Shaping a minibinder for a Uma2 family endonuclease

How can a small protein grip a surface that mixes charged side chains, exposed hydrophobic groups and loops with free backbone atoms? Charged and polar groups need partners to make up for the water they lose, while nonpolar groups need a close fit. This is the problem posed by our site on a Uma2 family endonuclease from Nonomuraea typhae, where the sequence shown may be a single domain of the protein.

Target: MSAAQDWHGPYTANDLADEFRFPSDQGFWELEEGYPVMSPWHGMDHDGAIVDLRRVLEAAAEKAGADVHISMIRINTAEGGSRVPDLSVVDGEAQRAARRAKATTMDAADVILVVEFVSPSNVARDHVTKRREYARSGIPYYWIVDLEPVPAITALTLHGTEYALQCKAEGDDELVVEKPFAVRISPVRLAEG

Starting binder, 63 residues: MKLSEEQKEEVIEFAREEIGDVEDPLIRFNLFGLLRVAARASGEFSTLTNEQIREVVEEIKRR

All structures and outcomes here come from computational prediction, and none has been tested by experiment. Every replacement is in the binder, and each mutant is built from the running best and compared with it, beginning with the starting design.

What happens when the binder's loop takes D24E and N30M together?

Prediction: The modelled interface deteriorates sharply. In the starting binder, Asp24 hydrogen-bonds to target Gln95 and lies against Arg99, while Asn30 only grazes target Met72 and Val84. Glutamate carries the same charge farther out, and methionine replaces a polar amide with a longer, nonpolar chain. The mutant cannot be placed reliably on the target, so its contacts are unknown and neither replacement can be singled out.

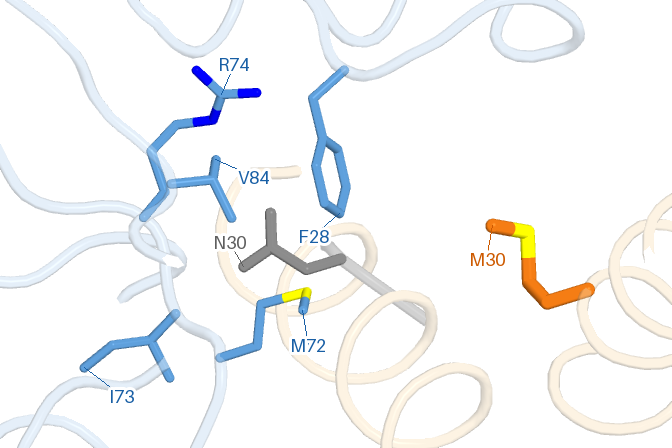
N30M, overlaid on the earlier design's pose near target Met72, Arg74 and Val84, with the old side chain gray, the new one orange and target residues blue. In every panel, a dashed line is a polar contact in that particular model; only those that persist from model to model count as bonds in the text.

How does the same loop respond to two arginines, L26R and F29R?

Prediction: The pair is predicted to weaken binding greatly. Binder Leu26 lies along the target loop from Ala103 to Met106 and makes a backbone hydrogen bond with Ala103. Arg26 keeps that bond and also reaches target Gln95 and Ala98. Binder Phe29 rests against target Ala17, Arg74 and Thr104. Arg29 hydrogen-bonds to Thr104 and the Ala13 backbone, but brings its positive charge close to Arg74. That repulsion may outweigh the new bonds.

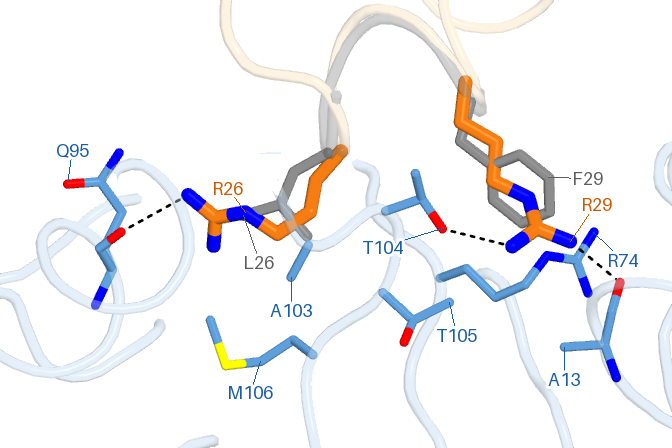
L26R and F29R among target Ala13, Arg74, Gln95 and Ala103 to Met106.

What does A41S do in the binder's second helix?

Prediction: It is predicted to be deleterious. Both alanine and serine touch target Val51, but elsewhere binder Arg40 loses its salt bridge to target Asp47, and binder Pro25 leaves target Thr104. The added hydroxyl may be an awkward fit beside a nonpolar valine, nudging the helix out of position.

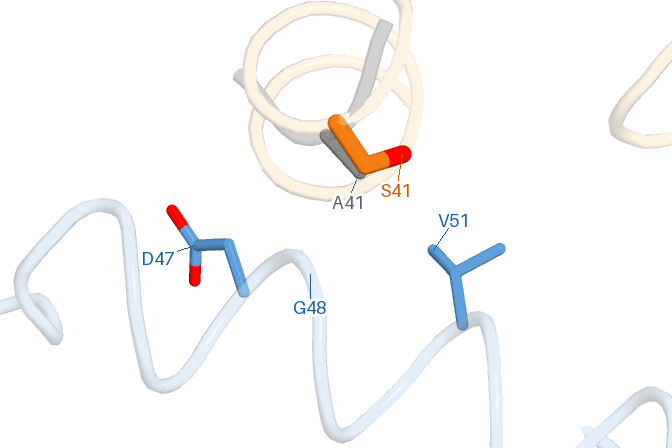
A41S beside target Asp47, Gly48 and Val51.

What follows from combining L26R in the loop with L34D and V37L in the second helix?

Prediction: The modelled interface deteriorates severely, and no dependable bound arrangement emerges. The original side chains all make nonpolar contacts: Leu26 with the target's Ala103 to Met106 loop, Leu34 with target Met72, and Val37 with target Asp47 and Ile50. Putting charges into two of these places and extra bulk into the third could disturb the fit in several ways.

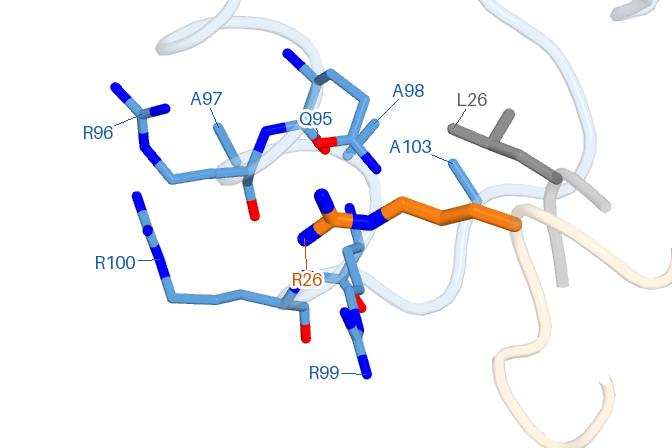
L26R, overlaid on the earlier design's pose near target Gln95 to Arg100 and Ala103.

What if leucine stands in for both phenylalanines, with F29L in the loop and F32L in the second helix?

Prediction: Predicted binding weakens by a wide margin. Binder Leu29 keeps target Thr104 but loses Ala17 and Arg74. Binder Phe32 lies against target Ser24 and Trp41, whereas Leu32 reaches only Ser24. Leucine is hydrophobic too, so the loss probably reflects reach and shape: it lacks the broad face that a ring offers to arginine or tryptophan.

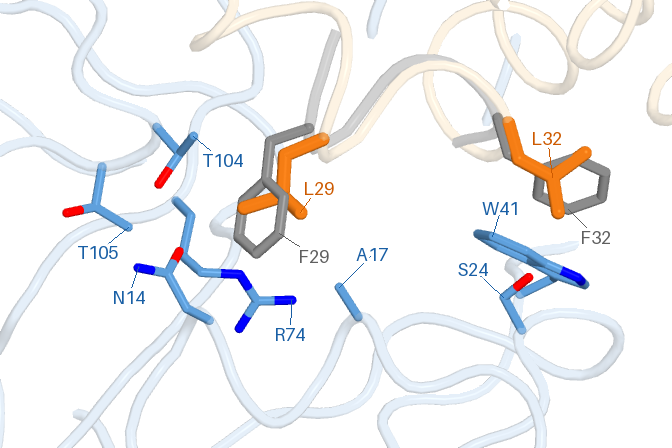
F29L and F32L with target Ala17, Ser24, Trp41, Arg74 and Thr104.

What is the effect of A41G in the second helix?

Prediction: The modelled interface improves. Binder Ala41 presses against target Val51, while Gly41 only brushes Asp47, Gly48 and Val51. Elsewhere, binder Phe29 gains contact with target Ala13 and binder Asn30 with target Phe28, although binder Arg36 loses its hydrogen bond to the target's His42 backbone. Glycine usually costs helix stability, but here removing a methyl group may let the binder settle better against the target helix. This mutant becomes the running best.

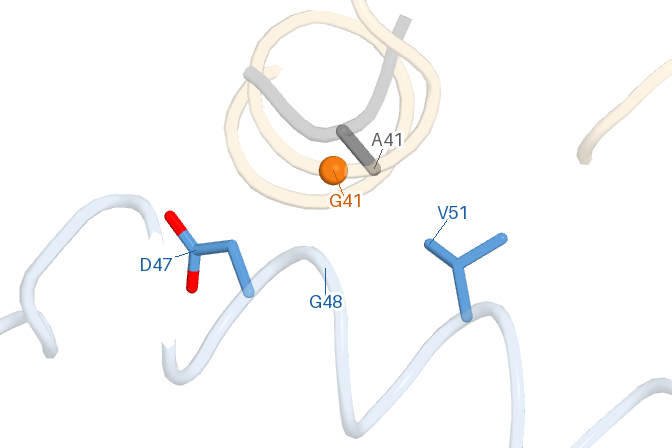
A41G facing target Asp47, Gly48 and Val51.

How does that helix fare with L34K and R36F?

Prediction: Together they are predicted to strengthen binding. Like the leucine before it, binder Lys34 lies against target Met72, and it adds a hydrogen bond to that residue's backbone. Lysine suits such a spot because it has a nonpolar stem and a donor at its tip. Binder Phe36 keeps the contact with target Trp41 but gives up arginine's salt bridge to Asp47.

Nearby, binder Asn30 gains a hydrogen bond to target Arg74, and binder Leu26 trades side-chain contact with target Ala103 and Thr104 for Ile73. The credit cannot be divided between the replacements, and both join Gly41 in the running best.

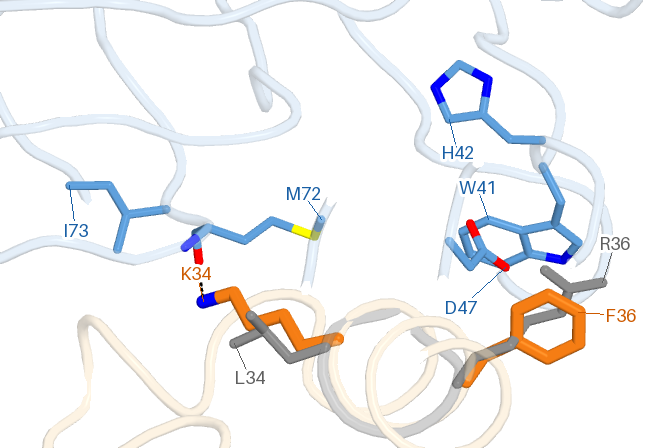
L34K and R36F near target Trp41, Asp47 and Met72.

What do D24E, F29Q and S46A, all at loop positions, do together?

Prediction: The combination is predicted to be strongly deleterious. Binder Glu24 forms a salt bridge with target Lys102 but abandons aspartate's contacts with Gln95 and Arg99. Binder Gln29 keeps target Arg74 and Thr104 while losing the ring's contacts with Ala13, Ala17 and Thr105. Binder position 46 remains at the fringe of target Met44. The new salt bridge apparently cannot make up for a shifted, more polar loop.

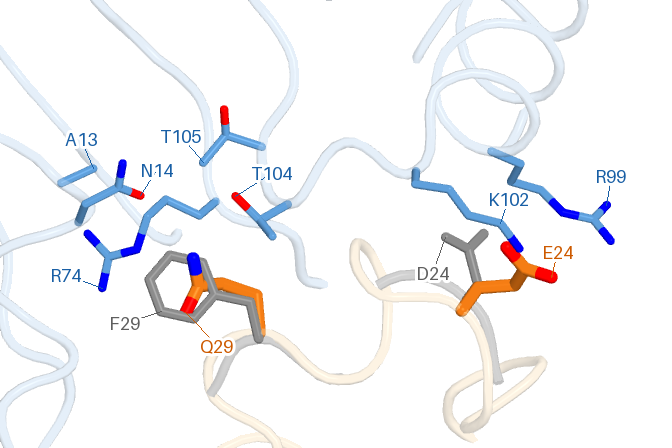
F29Q and D24E with target Ala13, Arg74, Arg99, Lys102 and Thr104.

What does R40Q, in the second helix, do on its own?

Prediction: The modelled interface deteriorates drastically, leaving the binder's placement uncertain. Binder Arg40 forms a salt bridge with target Asp47, lies against Met44 and hydrogen-bonds to the His42 backbone. Glutamine can still donate hydrogen bonds, but it is shorter and neutral. This single replacement suggests that arginine's charge, its reach or both are important here.

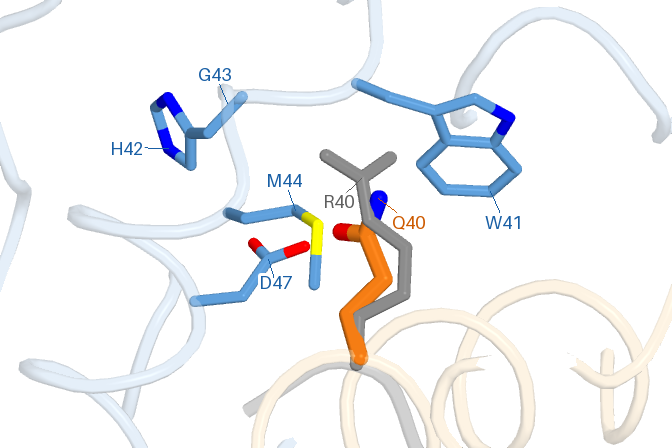
R40Q, overlaid on the earlier design's pose beside target His42, Met44 and Asp47.

What about N30E in the binder's loop?

Prediction: It is predicted to weaken binding substantially, and the model finds no convincing complex. Binder Asn30 touches target Phe28 and hydrogen-bonds to Arg74. A glutamate might seem a natural partner for that arginine, but it is longer and cannot donate a hydrogen bond. Its charge may also be costly to shield from water beside Phe28.

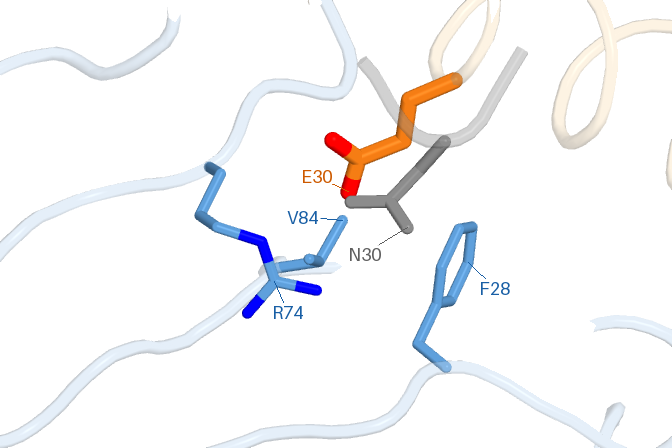
N30E, overlaid on the earlier design's pose with target Phe28, Arg74 and Val84.

How does the binder respond to I27F in the loop plus F32D in the second helix?

Prediction: This pair is predicted to be highly deleterious, with no trustworthy binding geometry. Binder Ile27 only skims target His69, Ser71 and Ile73, and a ring might crowd them. Binder Phe32 contacts target Ser24, Asp25 and Trp41, so aspartate would remove an aromatic surface and could bring like charges together at Asp25. Either change could be responsible.

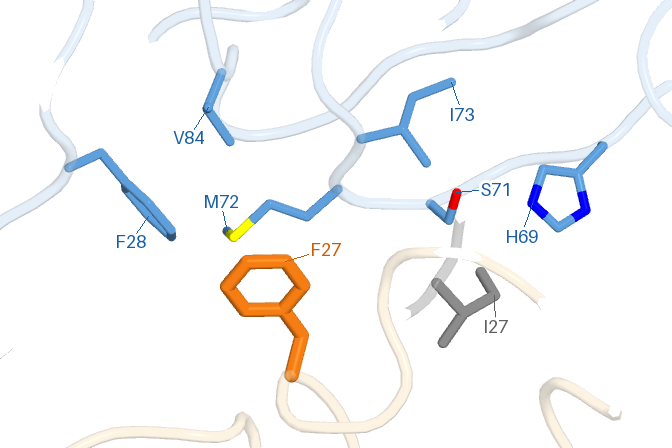
I27F, overlaid on the earlier design's pose near target His69, Ser71 and Ile73.

What comes of P25I in the loop?

Prediction: Predicted binding weakens greatly, and the mutant has no well-defined position on the target. Binder Pro25 rests against target Lys102 and Thr104. Isoleucine is also nonpolar, but it does not restrain the backbone. Proline may hold the loop in the shape that lets neighbouring Leu26 bond to the target's Ala103 backbone.

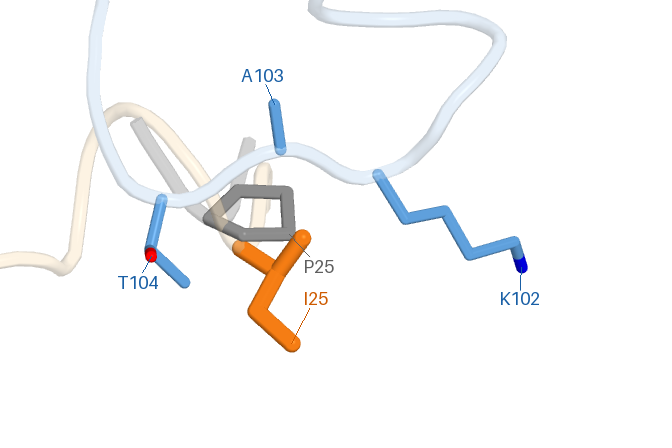
P25I, overlaid on the earlier design's pose beside target Lys102, Ala103 and Thr104.

What is the result of F29E in the loop with F32L and V37A in the second helix?

Prediction: The modelled interface deteriorates markedly. Of phenylalanine's target partners, binder Glu29 keeps only Thr104, and it makes no salt bridge with Arg74. Binder Leu32 leaves target Ser24, Asp25 and Trp41 for Glu19, while binder Ala37 leaves target Asp47 and Met72 for Trp41. Binder Glu18 also loses its salt bridge to target Arg54. The changed partners suggest that the binder shifts when so much nonpolar bulk is removed.

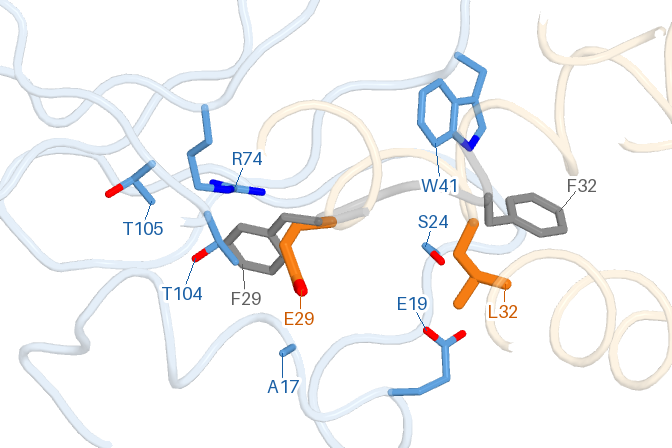
F29E and F32L among target Glu19, Ser24, Trp41, Arg74 and Thr104.

What does G41V do in the second helix?

Prediction: A large weakening of binding is predicted, and no reliable complex is obtained. Binder Gly41 sits just off target Asp47, Gly48 and Val51, where a branched side chain would probably collide with the target helix. Limited room fits the whole series: glycine fares better than alanine, serine worse than alanine, and valine far worse than glycine.

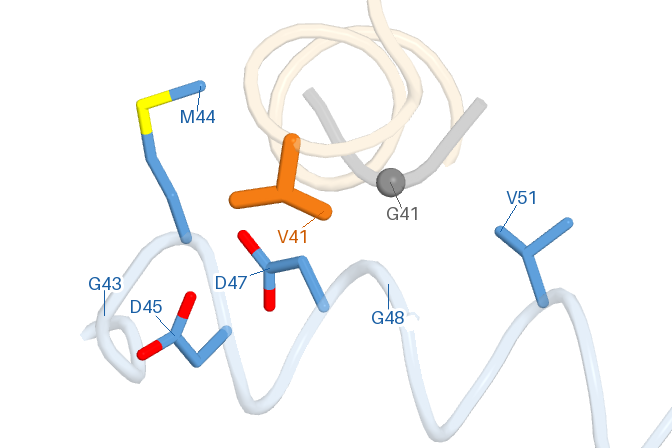
G41V, overlaid on the earlier design's pose against target Asp47, Gly48 and Val51.

How do G33F in the second helix and S46Q in the following loop fare?

Prediction: They are predicted to be very deleterious, and the bound arrangement becomes uncertain. Binder Gly33 makes glancing contact with target Phe28 and Trp41, as binder Ser46 does with target Met44. A ring at 33 could meet those aromatic neighbours only if there were room for it. Crowding is a plausible cause, though S46Q may contribute.

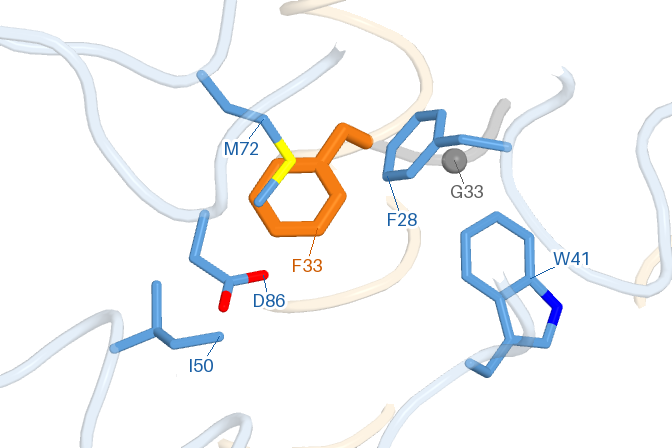
G33F, overlaid on the earlier design's pose near target Phe28, Trp41 and Met72.

What happens with F29M in the loop, F36R in the second helix and N50D in the third?

Prediction: This set is predicted to be beneficial. Binder Met29 keeps target Arg74 and Thor104's neighbourhood covered, touching both, but loses Ala13, Ala17 and Thr105. The restored binder Arg36 lies against target Trp41, as phenylalanine did, without regaining its salt bridge. Binder Asn50 hardly reaches target Asp25, and Asp50 has no lasting target contact. Elsewhere, binder Arg54 gains a hydrogen bond to target Ser24.

These contacts do not clearly explain the gain. Gln29 touched the same partners in a much poorer mutant, so methionine's flexible, nonpolar chain may matter, but nothing isolates it. All three replacements enter the running best.

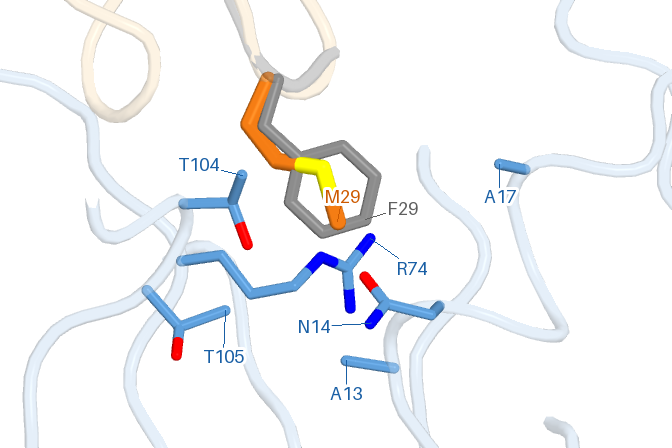
F29M with target Ala13, Ala17, Arg74 and Thr104.

What does the loop make of N30F?

Prediction: The modelled interface deteriorates heavily, and the binder cannot be positioned with any certainty. Phenylalanine might lie against target Phe28, but it cannot reproduce binder Asn30's hydrogen bond to target Arg74. Methionine (alongside D24E), glutamate and phenylalanine all fare badly here and all are larger than asparagine, which suggests a tight spot suited to a compact amide.

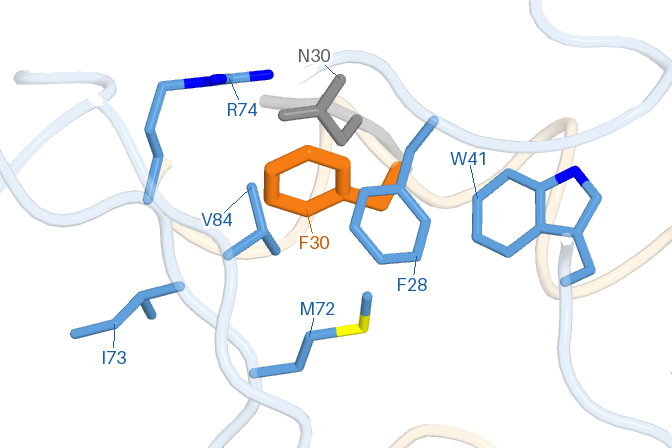
N30F, overlaid on the earlier design's pose among target Phe28, Trp41 and Arg74.

What follows from D21T and D24P in the loop with R54K in the binder's third helix?

Prediction: The three are predicted to weaken binding severely, with no credible placement on the target. Binder Asp21 now only grazes target Arg99, but binder Asp24 forms a salt bridge with it and hydrogen-bonds to Gln95. Proline's side chain can do neither and would constrain the loop. Lysine might also alter binder Arg54's bond to target Ser24. Losing Asp24 is a likely cause, though it is not tested alone.

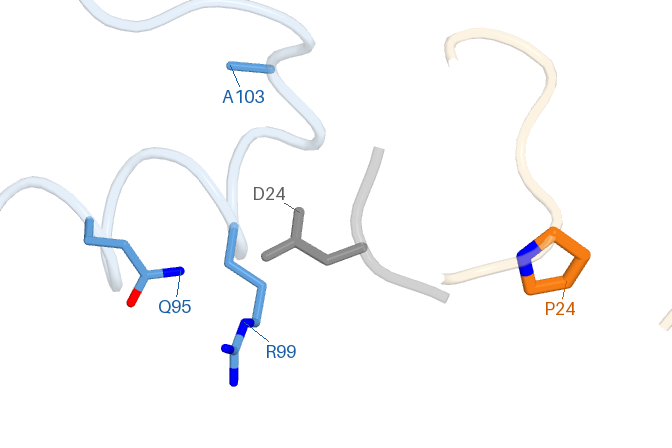
D24P, overlaid on the earlier design's pose beside target Gln95, Arg99 and Ala103.

The best design overall carries F29M, L34K, A41G and N50D, with position 36 back at its original arginine. Its modelled interface is much better than the starting one and is predicted with confidence.

Final binder: MKLSEEQKEEVIEFAREEIGDVEDPLIRMNLFGKLRVAARGSGEFSTLTDEQIREVVEEIKRR

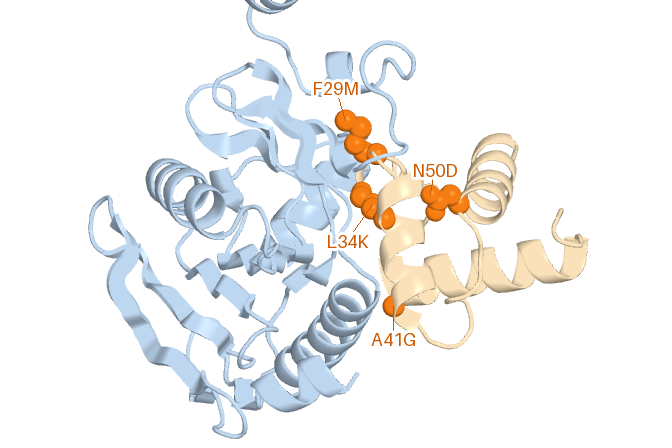
The whole final complex, with the target pale blue, the binder pale orange and the side chains that differ from the start as orange spheres.

What does this target want from a binder? In the loop, the predictions favor Asp24 paired with target Gln95 and Arg99, a rigid Pro25, and a nonpolar Leu26 whose backbone bonds to target Ala103. They favor methionine or phenylalanine at 29 against target Arg74 and Thr104, and a compact Asn30 bonded to Arg74. In the first helix, Glu18, which is never varied, pairs with target Arg54 and Arg55.

In the second helix, the predictions favor an aromatic Phe32 against target Trp41, Lys34 at target Met72, Val37 against target Ile50 and Met72, and Arg40 reaching target Asp47. Position 36 appears to accept either arginine or phenylalanine beside Trp41. Glycine is preferred at 41, and probably at 33.

The clearest things to avoid, because each is predicted to be deleterious on its own, are added bulk at 41, glutamate or phenylalanine at 30, isoleucine for Pro25 and glutamine for Arg40. Combined replacements also caution against charge at 26 or 29, changing Asp24 and shrinking Phe32.